# Side-chain replacements in a minibinder for Csac_0863

The target, UPF0342 protein Csac_0863 from Caldicellulosiruptor: MRNVYDIAYELANALKESNEFKRFKAAKEKIEKDEKLKQMVMDFKKKQLELEQKRLQGQEVTSSDVYSLQQLYQIISLNPDIEEYLSSEMMLAKILADISKIIAEAVDLKDEMFGLLESK

The starting minibinder, 89 residues long: MSGRERRRERRRAEMRREGKKLLESFVKKPPSELTDSDLLDIIMKAISAYFEYTAEHDLTPSEKQGFKQGVFEAYSKLTAEVEEARRRQ

Modelled complex:
Amino acid sequence: MRNVYDIAYELANALKESNEFKRFKAAKEKIEKDEKLKQMVMDFKKKQLELEQKRLQGQEVTSSDVYSLQQLYQIISLNPDIEEYLSSEMMLAKILADISKIIAEAVDLKDEMFGLLESK
Amino acid sequence: MSGRERRRERRRAEMRREGKKLLESFVKKPPSELTDSDLLDIIMKAISAYFEYTAEHDLTPSEKQGFKQGVFEAYSKLTAEVEEARRRQ
């Protein structure tokens, strides 16, 4: 009898063999081989997370905060390897979100779970 | 200007318009009501949507540049309008 964990491992294996994952893995490896690029990506993600947490926690967001993220985005967008990494990461994240949505719909949890994550 | 160059410039201009539309699609309040928190939310959504778009489409470097220029220009215009609205208050 096939249990849900056996099927989950089959799904994980299919994801590992997907073109989307292979694209992401190749882009990630390219970034990780260059310490400067790796640090730039980490700095961008750290700044983005800090500002999002600040906003969600109700802390005062300033014009300086907005400007710093805009400047950082412009700097990293000049590097095609960083752009490929961020784009492929987003595509993989979208696939994972779609899979989560399929599962939630099957067990009738969609509105409670994804409403909190996808609200505007 | 050659035909190839004219086609590239036309595509860049198209992408610039698409970038502006993307940024504007996240603006839900008039400038007089936008907070700095709203402005941060708008640019963060535009950045995420840009990378999602580039993941789903095979854009040339020129097309990517046009798209980013459109986003940046629309955002700069928005922040200027917000600053102007704040001075009137």

The binder's second and third helices lie against a mostly helical site. At one end, the target presents nonpolar Leu51, Val61, Val66 and Leu69 alongside Arg55. The site continues past target Gln70 and Tyr73 to Glu83, Ser87, Met90 and Met91.

All structures and binding effects described here are computed, not measured. Each mutant is made from the running best binder, initially the starting design, and compared with it.

## Serine 48 to arginine

What does a long, charged side chain do here? It is predicted to leave stability about the same. Arg48 rests against target Met90, which serine only grazes, but binder Leu40 loses contact with target Val66. The two effects may cancel, and the starting design stays.

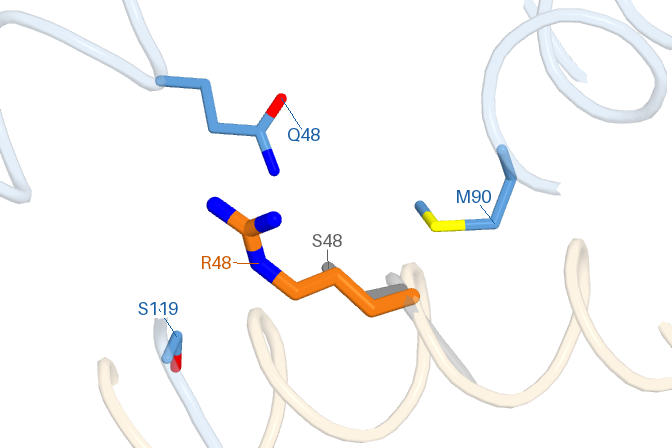
Serine 48 to arginine, with the old side chain gray, the new one orange, and target Gln48, Met90 and Ser119 blue. Each close-up shows one of several predicted models, with close polar atoms joined by dashes; the text counts only contacts that most of the models share.

## Aspartate 41 to glutamate, serine 48 to arginine

What if a longer acid accompanies that arginine? Expected affinity hardly moves, and neither replacement is kept. Arg48 again meets target Met90, while Glu41 loses aspartate's salt bridge to target Arg55. Preserving a charge need not preserve its pairing.

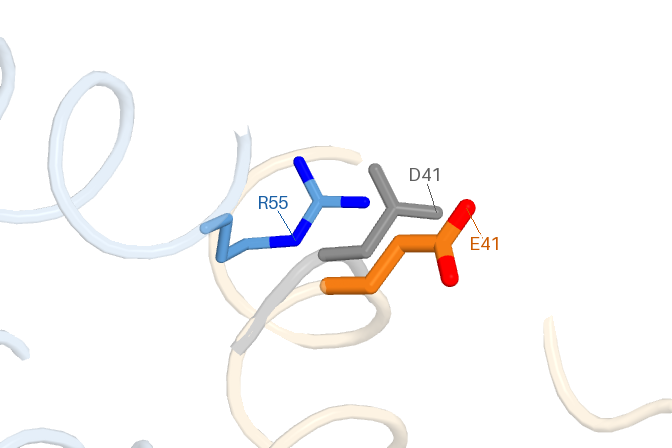
Aspartate 41 to glutamate beside target Arg55.

## Leucine 40 to tyrosine, methionine 44 to arginine, alanine 55 to methionine

How do three larger side chains fare? They are predicted to destabilize the complex severely and are discarded. The mutant cannot be placed reliably, so its contacts are unknown. Binder Leu40 had nestled among target Leu51, Arg55, Val61, Val66 and Leu69, where a rigid ring may not fit, though the other replacements could contribute.

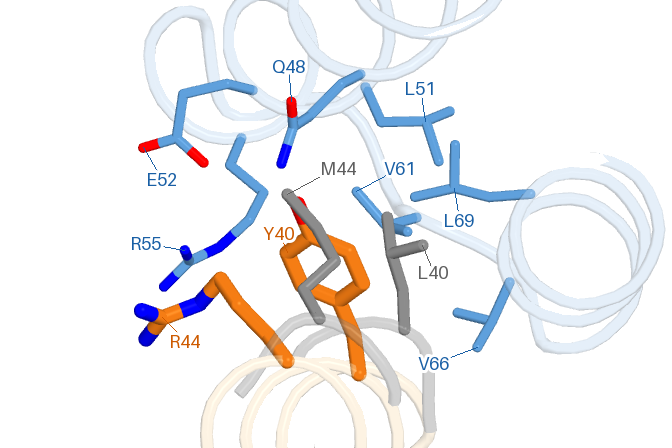
Leucine 40 to tyrosine and methionine 44 to arginine, near target Leu51, Glu52, Arg55 and Leu69.

## Isoleucine 47 to lysine, alanine 55 to threonine

What follows when two nonpolar residues turn polar? The pair is expected to reduce affinity greatly and is dropped. Originally, binder Ile47 touches target Tyr73, and binder Ala55 touches target Met91. Burying lysine's charge is a plausible cost, but no dependable structure confirms it.

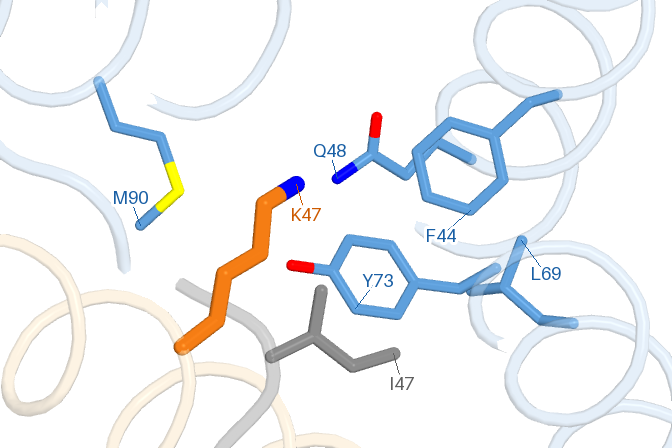
Isoleucine 47 to lysine among target Phe44, Leu69 and Tyr73.

## Leucine 40 to tryptophan, lysine 64 to histidine

How does the site respond to these two rings? They are predicted to destabilize the complex sharply, leaving its arrangement uncertain and the running best unchanged. Binder Lys64 had only brushed target Glu83, so suspicion falls on crowding at position 40. Both mutants with an aromatic residue there fare badly, although neither isolates it.

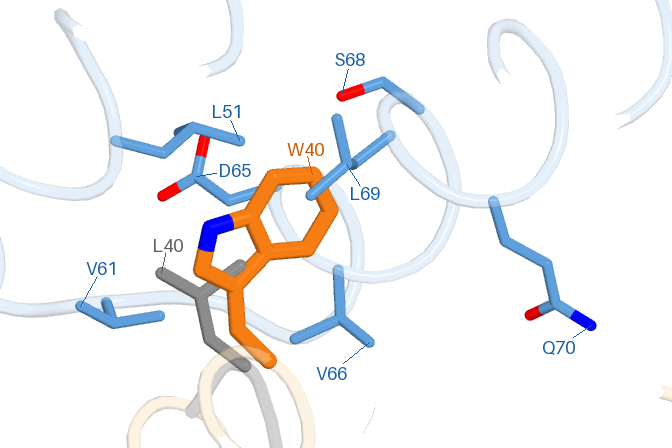
Leucine 40 to tryptophan, overlaid on the earlier design's pose, with target Leu51, Val61, Val66 and Leu69.

## Glutamate 52 to arginine, alanine 55 to isoleucine

What comes of a charge reversal plus added bulk? Predicted stability is essentially level, so neither is retained. Ile55 reaches beyond target Met91 to Arg23, Ser87 and Ser88, while Arg52 largely withdraws from target Met90. Position 55 apparently has room, but its extra contacts bring no net gain here.

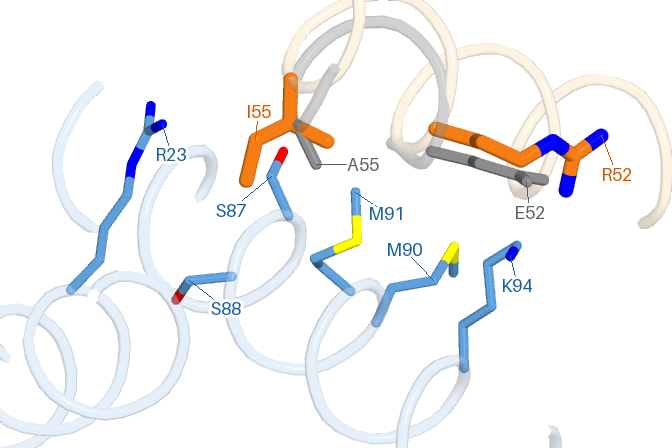
Alanine 55 to isoleucine and glutamate 52 to arginine, near target Arg23, Ser87, Met90 and Met91.

## Glutamate 52 to glutamine

Does simply removing this charge matter? Affinity is expected to stay much the same, and the starting design remains. Gln52 only skims target Met90 and Lys94, and binder Asp41 loses its salt bridge to target Arg55. An amide is still polar and may offer methionine little.

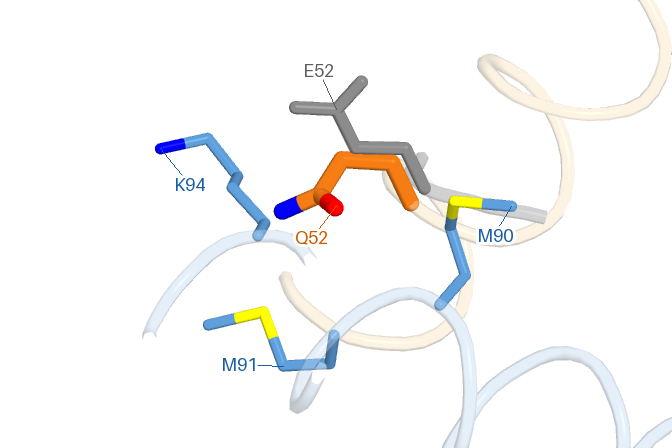
Glutamate 52 to glutamine beside target Met90, Met91 and Lys94.

## Methionine 44 to arginine, histidine 57 to glutamine, lysine 77 to glutamate

What does this redistribution of charge do? It has little predicted effect on stability and is not carried forward. Arg44 trades methionine's packing against target Gln48, Glu52 and Leu69 for a salt bridge to that glutamate, perhaps offset by repulsion from target Arg55. Binder positions 57 and 77 make no lasting target contact before or after.

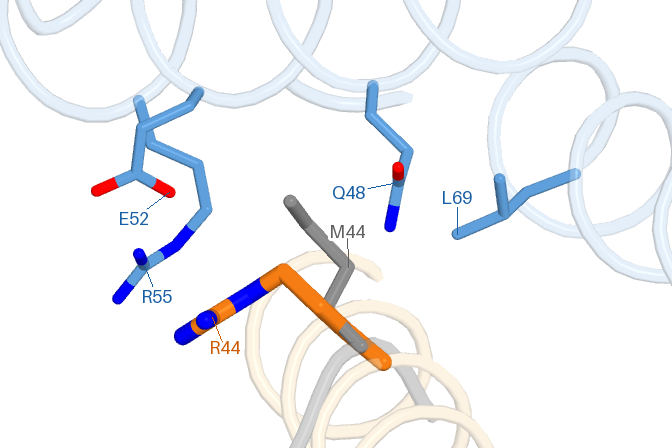
Methionine 44 to arginine with target Gln48, Glu52, Arg55 and Leu69.

## Isoleucine 43 to leucine, glutamate 52 to leucine

What happens with leucine at both positions? The pair is predicted to stabilize the complex greatly and becomes the running best. Leu43 settles against target Leu69 and Gln70, where isoleucine scarcely reached Leu69. Leu52 spans target Met90, Met91 and Lys94, and the backbone of binder Phe51 gains a hydrogen bond to target Ser87.

A hydrocarbon side chain probably suits the two methionines better than glutamate, arginine or glutamine does, while moving the branch point at 43 may improve the fit. Neither replacement can claim the gain alone.

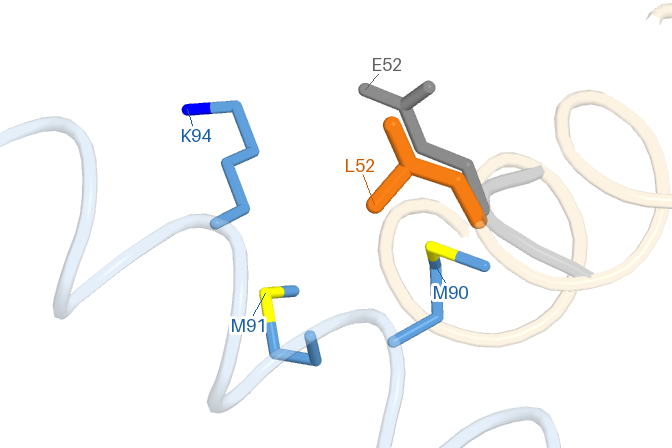
Glutamate 52 to leucine beside target Met90, Met91 and Lys94.

## Tyrosine 75 to phenylalanine

How much does one hydroxyl matter? Removing it is expected to enhance affinity, and Phe75 joins the running best. Either ring lies against target Val66 and Gln70, but binder Ser76 now hydrogen-bonds to that glutamine. Phenylalanine may preserve the packing without the cost of stripping water from a hydroxyl.

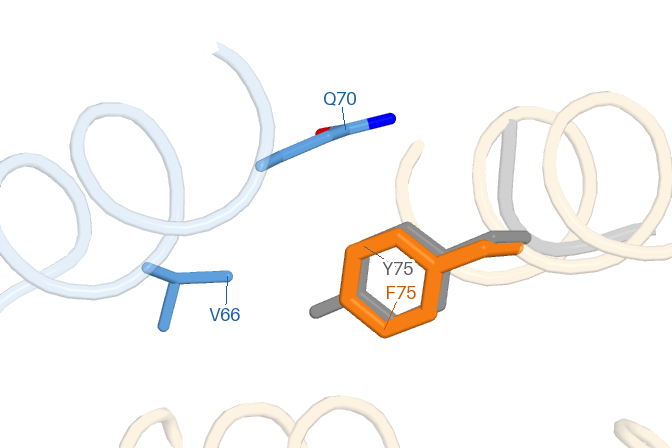
Tyrosine 75 to phenylalanine against target Val66 and Gln70.

## Serine 37 to methionine, phenylalanine 72 to lysine

What if one helix gains a nonpolar residue and the other loses one? This mutant is predicted to destabilize the complex heavily and is set aside. Binder Phe72 had covered target Tyr73 and Gln74, whereas lysine hardly reaches the latter. Met37 touches target Arg55 and Val61 but forfeits serine's hydrogen bond to the arginine, and binder Leu40 and Met44 also lose packing. Losing the ring is a likely cause, though not an isolated one.

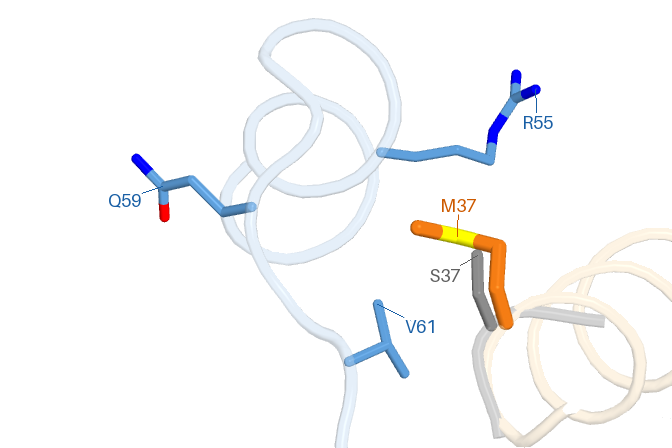
Serine 37 to methionine near target Arg55, Gln59 and Val61.

## Aspartate 36 to glutamate, aspartate 41 to histidine, tyrosine 50 to alanine

How do these three replacements add up? Together they are expected to enhance affinity, and all enter the running best. Glu36 extends its reach to target Val66, and His41 exchanges a salt bridge with target Arg55 for a hydrogen bond. Ala50 gives up tyrosine's hydrogen bond to target Glu83 and most of its packing, while binder Phe51 gains contact with target Phe44. Removing the bulky ring may let its neighbors settle, but this mutant cannot apportion the credit.

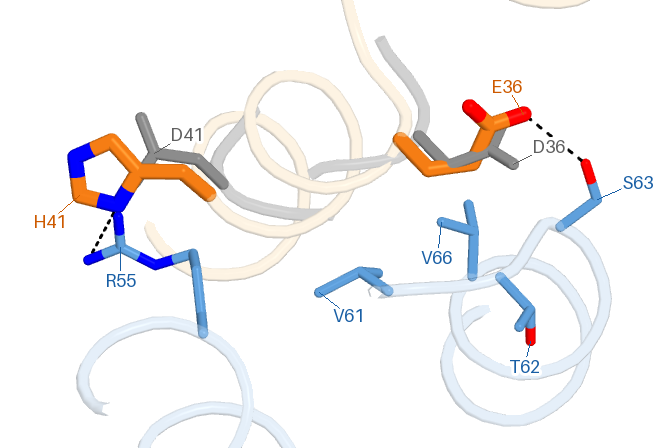
Aspartate 36 to glutamate and aspartate 41 to histidine, with target Arg55, Val61, Ser63 and Val66.

## Glutamate 36 to aspartate

What does reverting position 36 alone do? Predicted stability barely changes, so Glu36 stays. Aspartate loses target Val66 but still lies along target Val61, Thr62 and Ser63, hydrogen-bonding to the serine's backbone. The extra length therefore seems unlikely to explain the preceding gain.

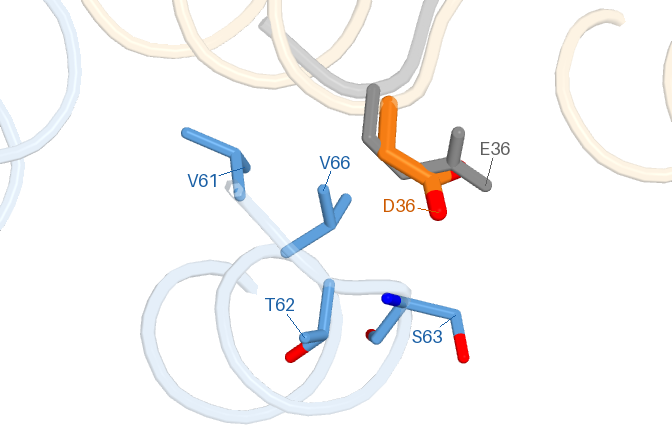
Glutamate 36 to aspartate beside target Val61, Thr62, Ser63 and Val66.

## Serine 37 to tyrosine, lysine 64 to aspartate

What results from a new ring and a reversed charge? They are expected to reduce affinity drastically and are rejected. No trustworthy arrangement emerges. Tyrosine may crowd target Arg55 and Val61, where serine fits, and aspartate may repel target Glu83 and Glu84. Either or both could be responsible.

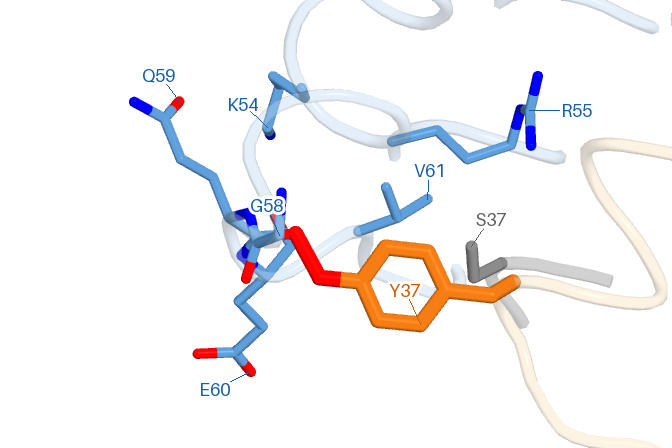
Serine 37 to tyrosine near target Arg55, Gln59 and Val61.

## Histidine 41 to aspartate

What does reverting position 41 alone do? The complex is predicted to be about equally stable, and His41 remains. Aspartate restores the salt bridge to target Arg55 with no evident advantage over histidine's hydrogen bond. With both reversions neutral, tyrosine 50 to alanine becomes the likeliest source of the triple mutant's gain, though it is never tested alone.

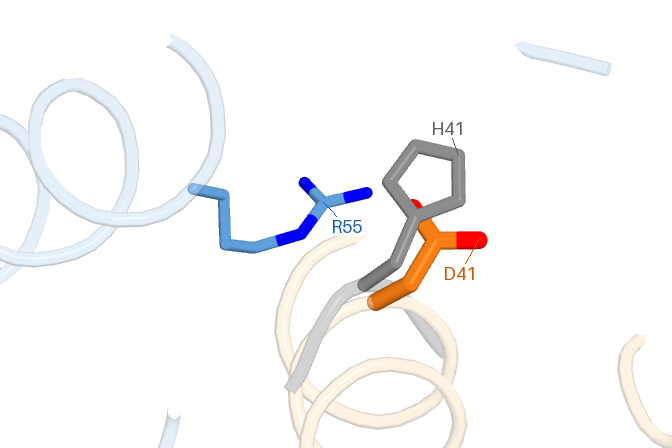
Histidine 41 to aspartate beside target Arg55.

## Lysine 68 to histidine

How does a compact ring compare with a flexible cation? Histidine is predicted to stabilize the complex, giving a new running best. Binder Lys68 had formed a salt bridge with target Glu83 and a hydrogen bond to the backbone of target Ser77. His68 hydrogen-bonds to target Tyr73 and Glu83 and fits against both, as well as Ser77.

A polar ring may suit this partly aromatic, partly acidic patch. New salt bridges, from binder Asp58 to target Arg23 and binder Lys64 to target Glu83, could also help, despite some lost contacts at binder Leu40 and Phe51.

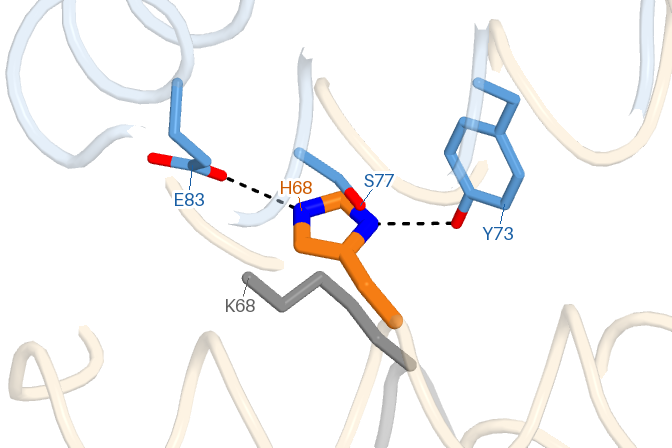
Lysine 68 to histidine among target Tyr73, Ser77 and Glu83.

## Glutamate 36 to glycine

What if this side chain disappears altogether? Expected affinity is roughly unchanged, and Glu36 is retained. Glycine loses the hydrogen bond to target Ser63 and only grazes target Val61 and Val66. The lost contacts do not explain the tolerance; they may simply contribute little.

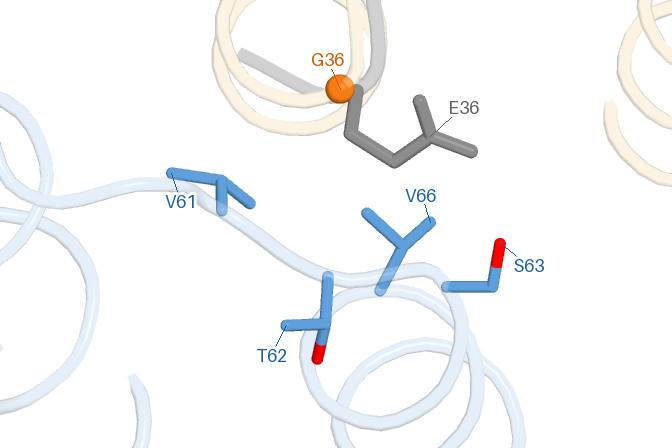
Glutamate 36 to glycine beside target Val61, Thr62, Ser63 and Val66.

## What the target wants from a binder

The best design overall: MSGRERRRERRRAEMRREGKKLLESFVKKPPSELTESDLLHILMKAISAAFLYTAEHDLTPSEKQGFHQGVFEAFSKLTAEVEEARRRQ

It carries Glu36, His41, Leu43, Ala50, Leu52, His68 and Phe75, which together are expected to enhance affinity greatly over the start.

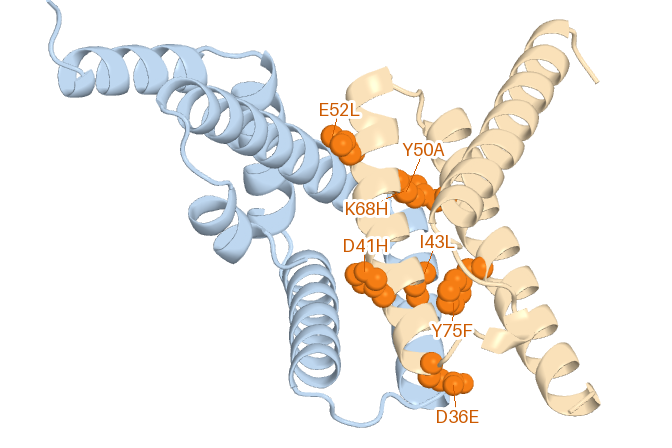
The final complex, with the target pale blue, the binder pale orange and side chains that differ from the start as orange spheres.

The predictions favor a nonpolar face on the binder's second helix. Leu40, Leu43 and Met44 cover the region around target Leu51 and Leu69. Binder Ile47 and Phe51 meet target Tyr73, and binder Leu52 lies on target Met90 and Met91. On the third helix, they favor phenylalanines at 72 and 75, near target Gln70, and a hydrogen-bonding histidine at 68, by target Tyr73 and Glu83. A small residue appears to suit binder position 50, while 36, 41 and 48 tolerate the alternatives tried.

The predictions caution against aromatic bulk at binder position 40, lysine at 47 or 72, large residues at 37 and an acid at 64. Each of these warnings is an inference from mutants carrying several replacements.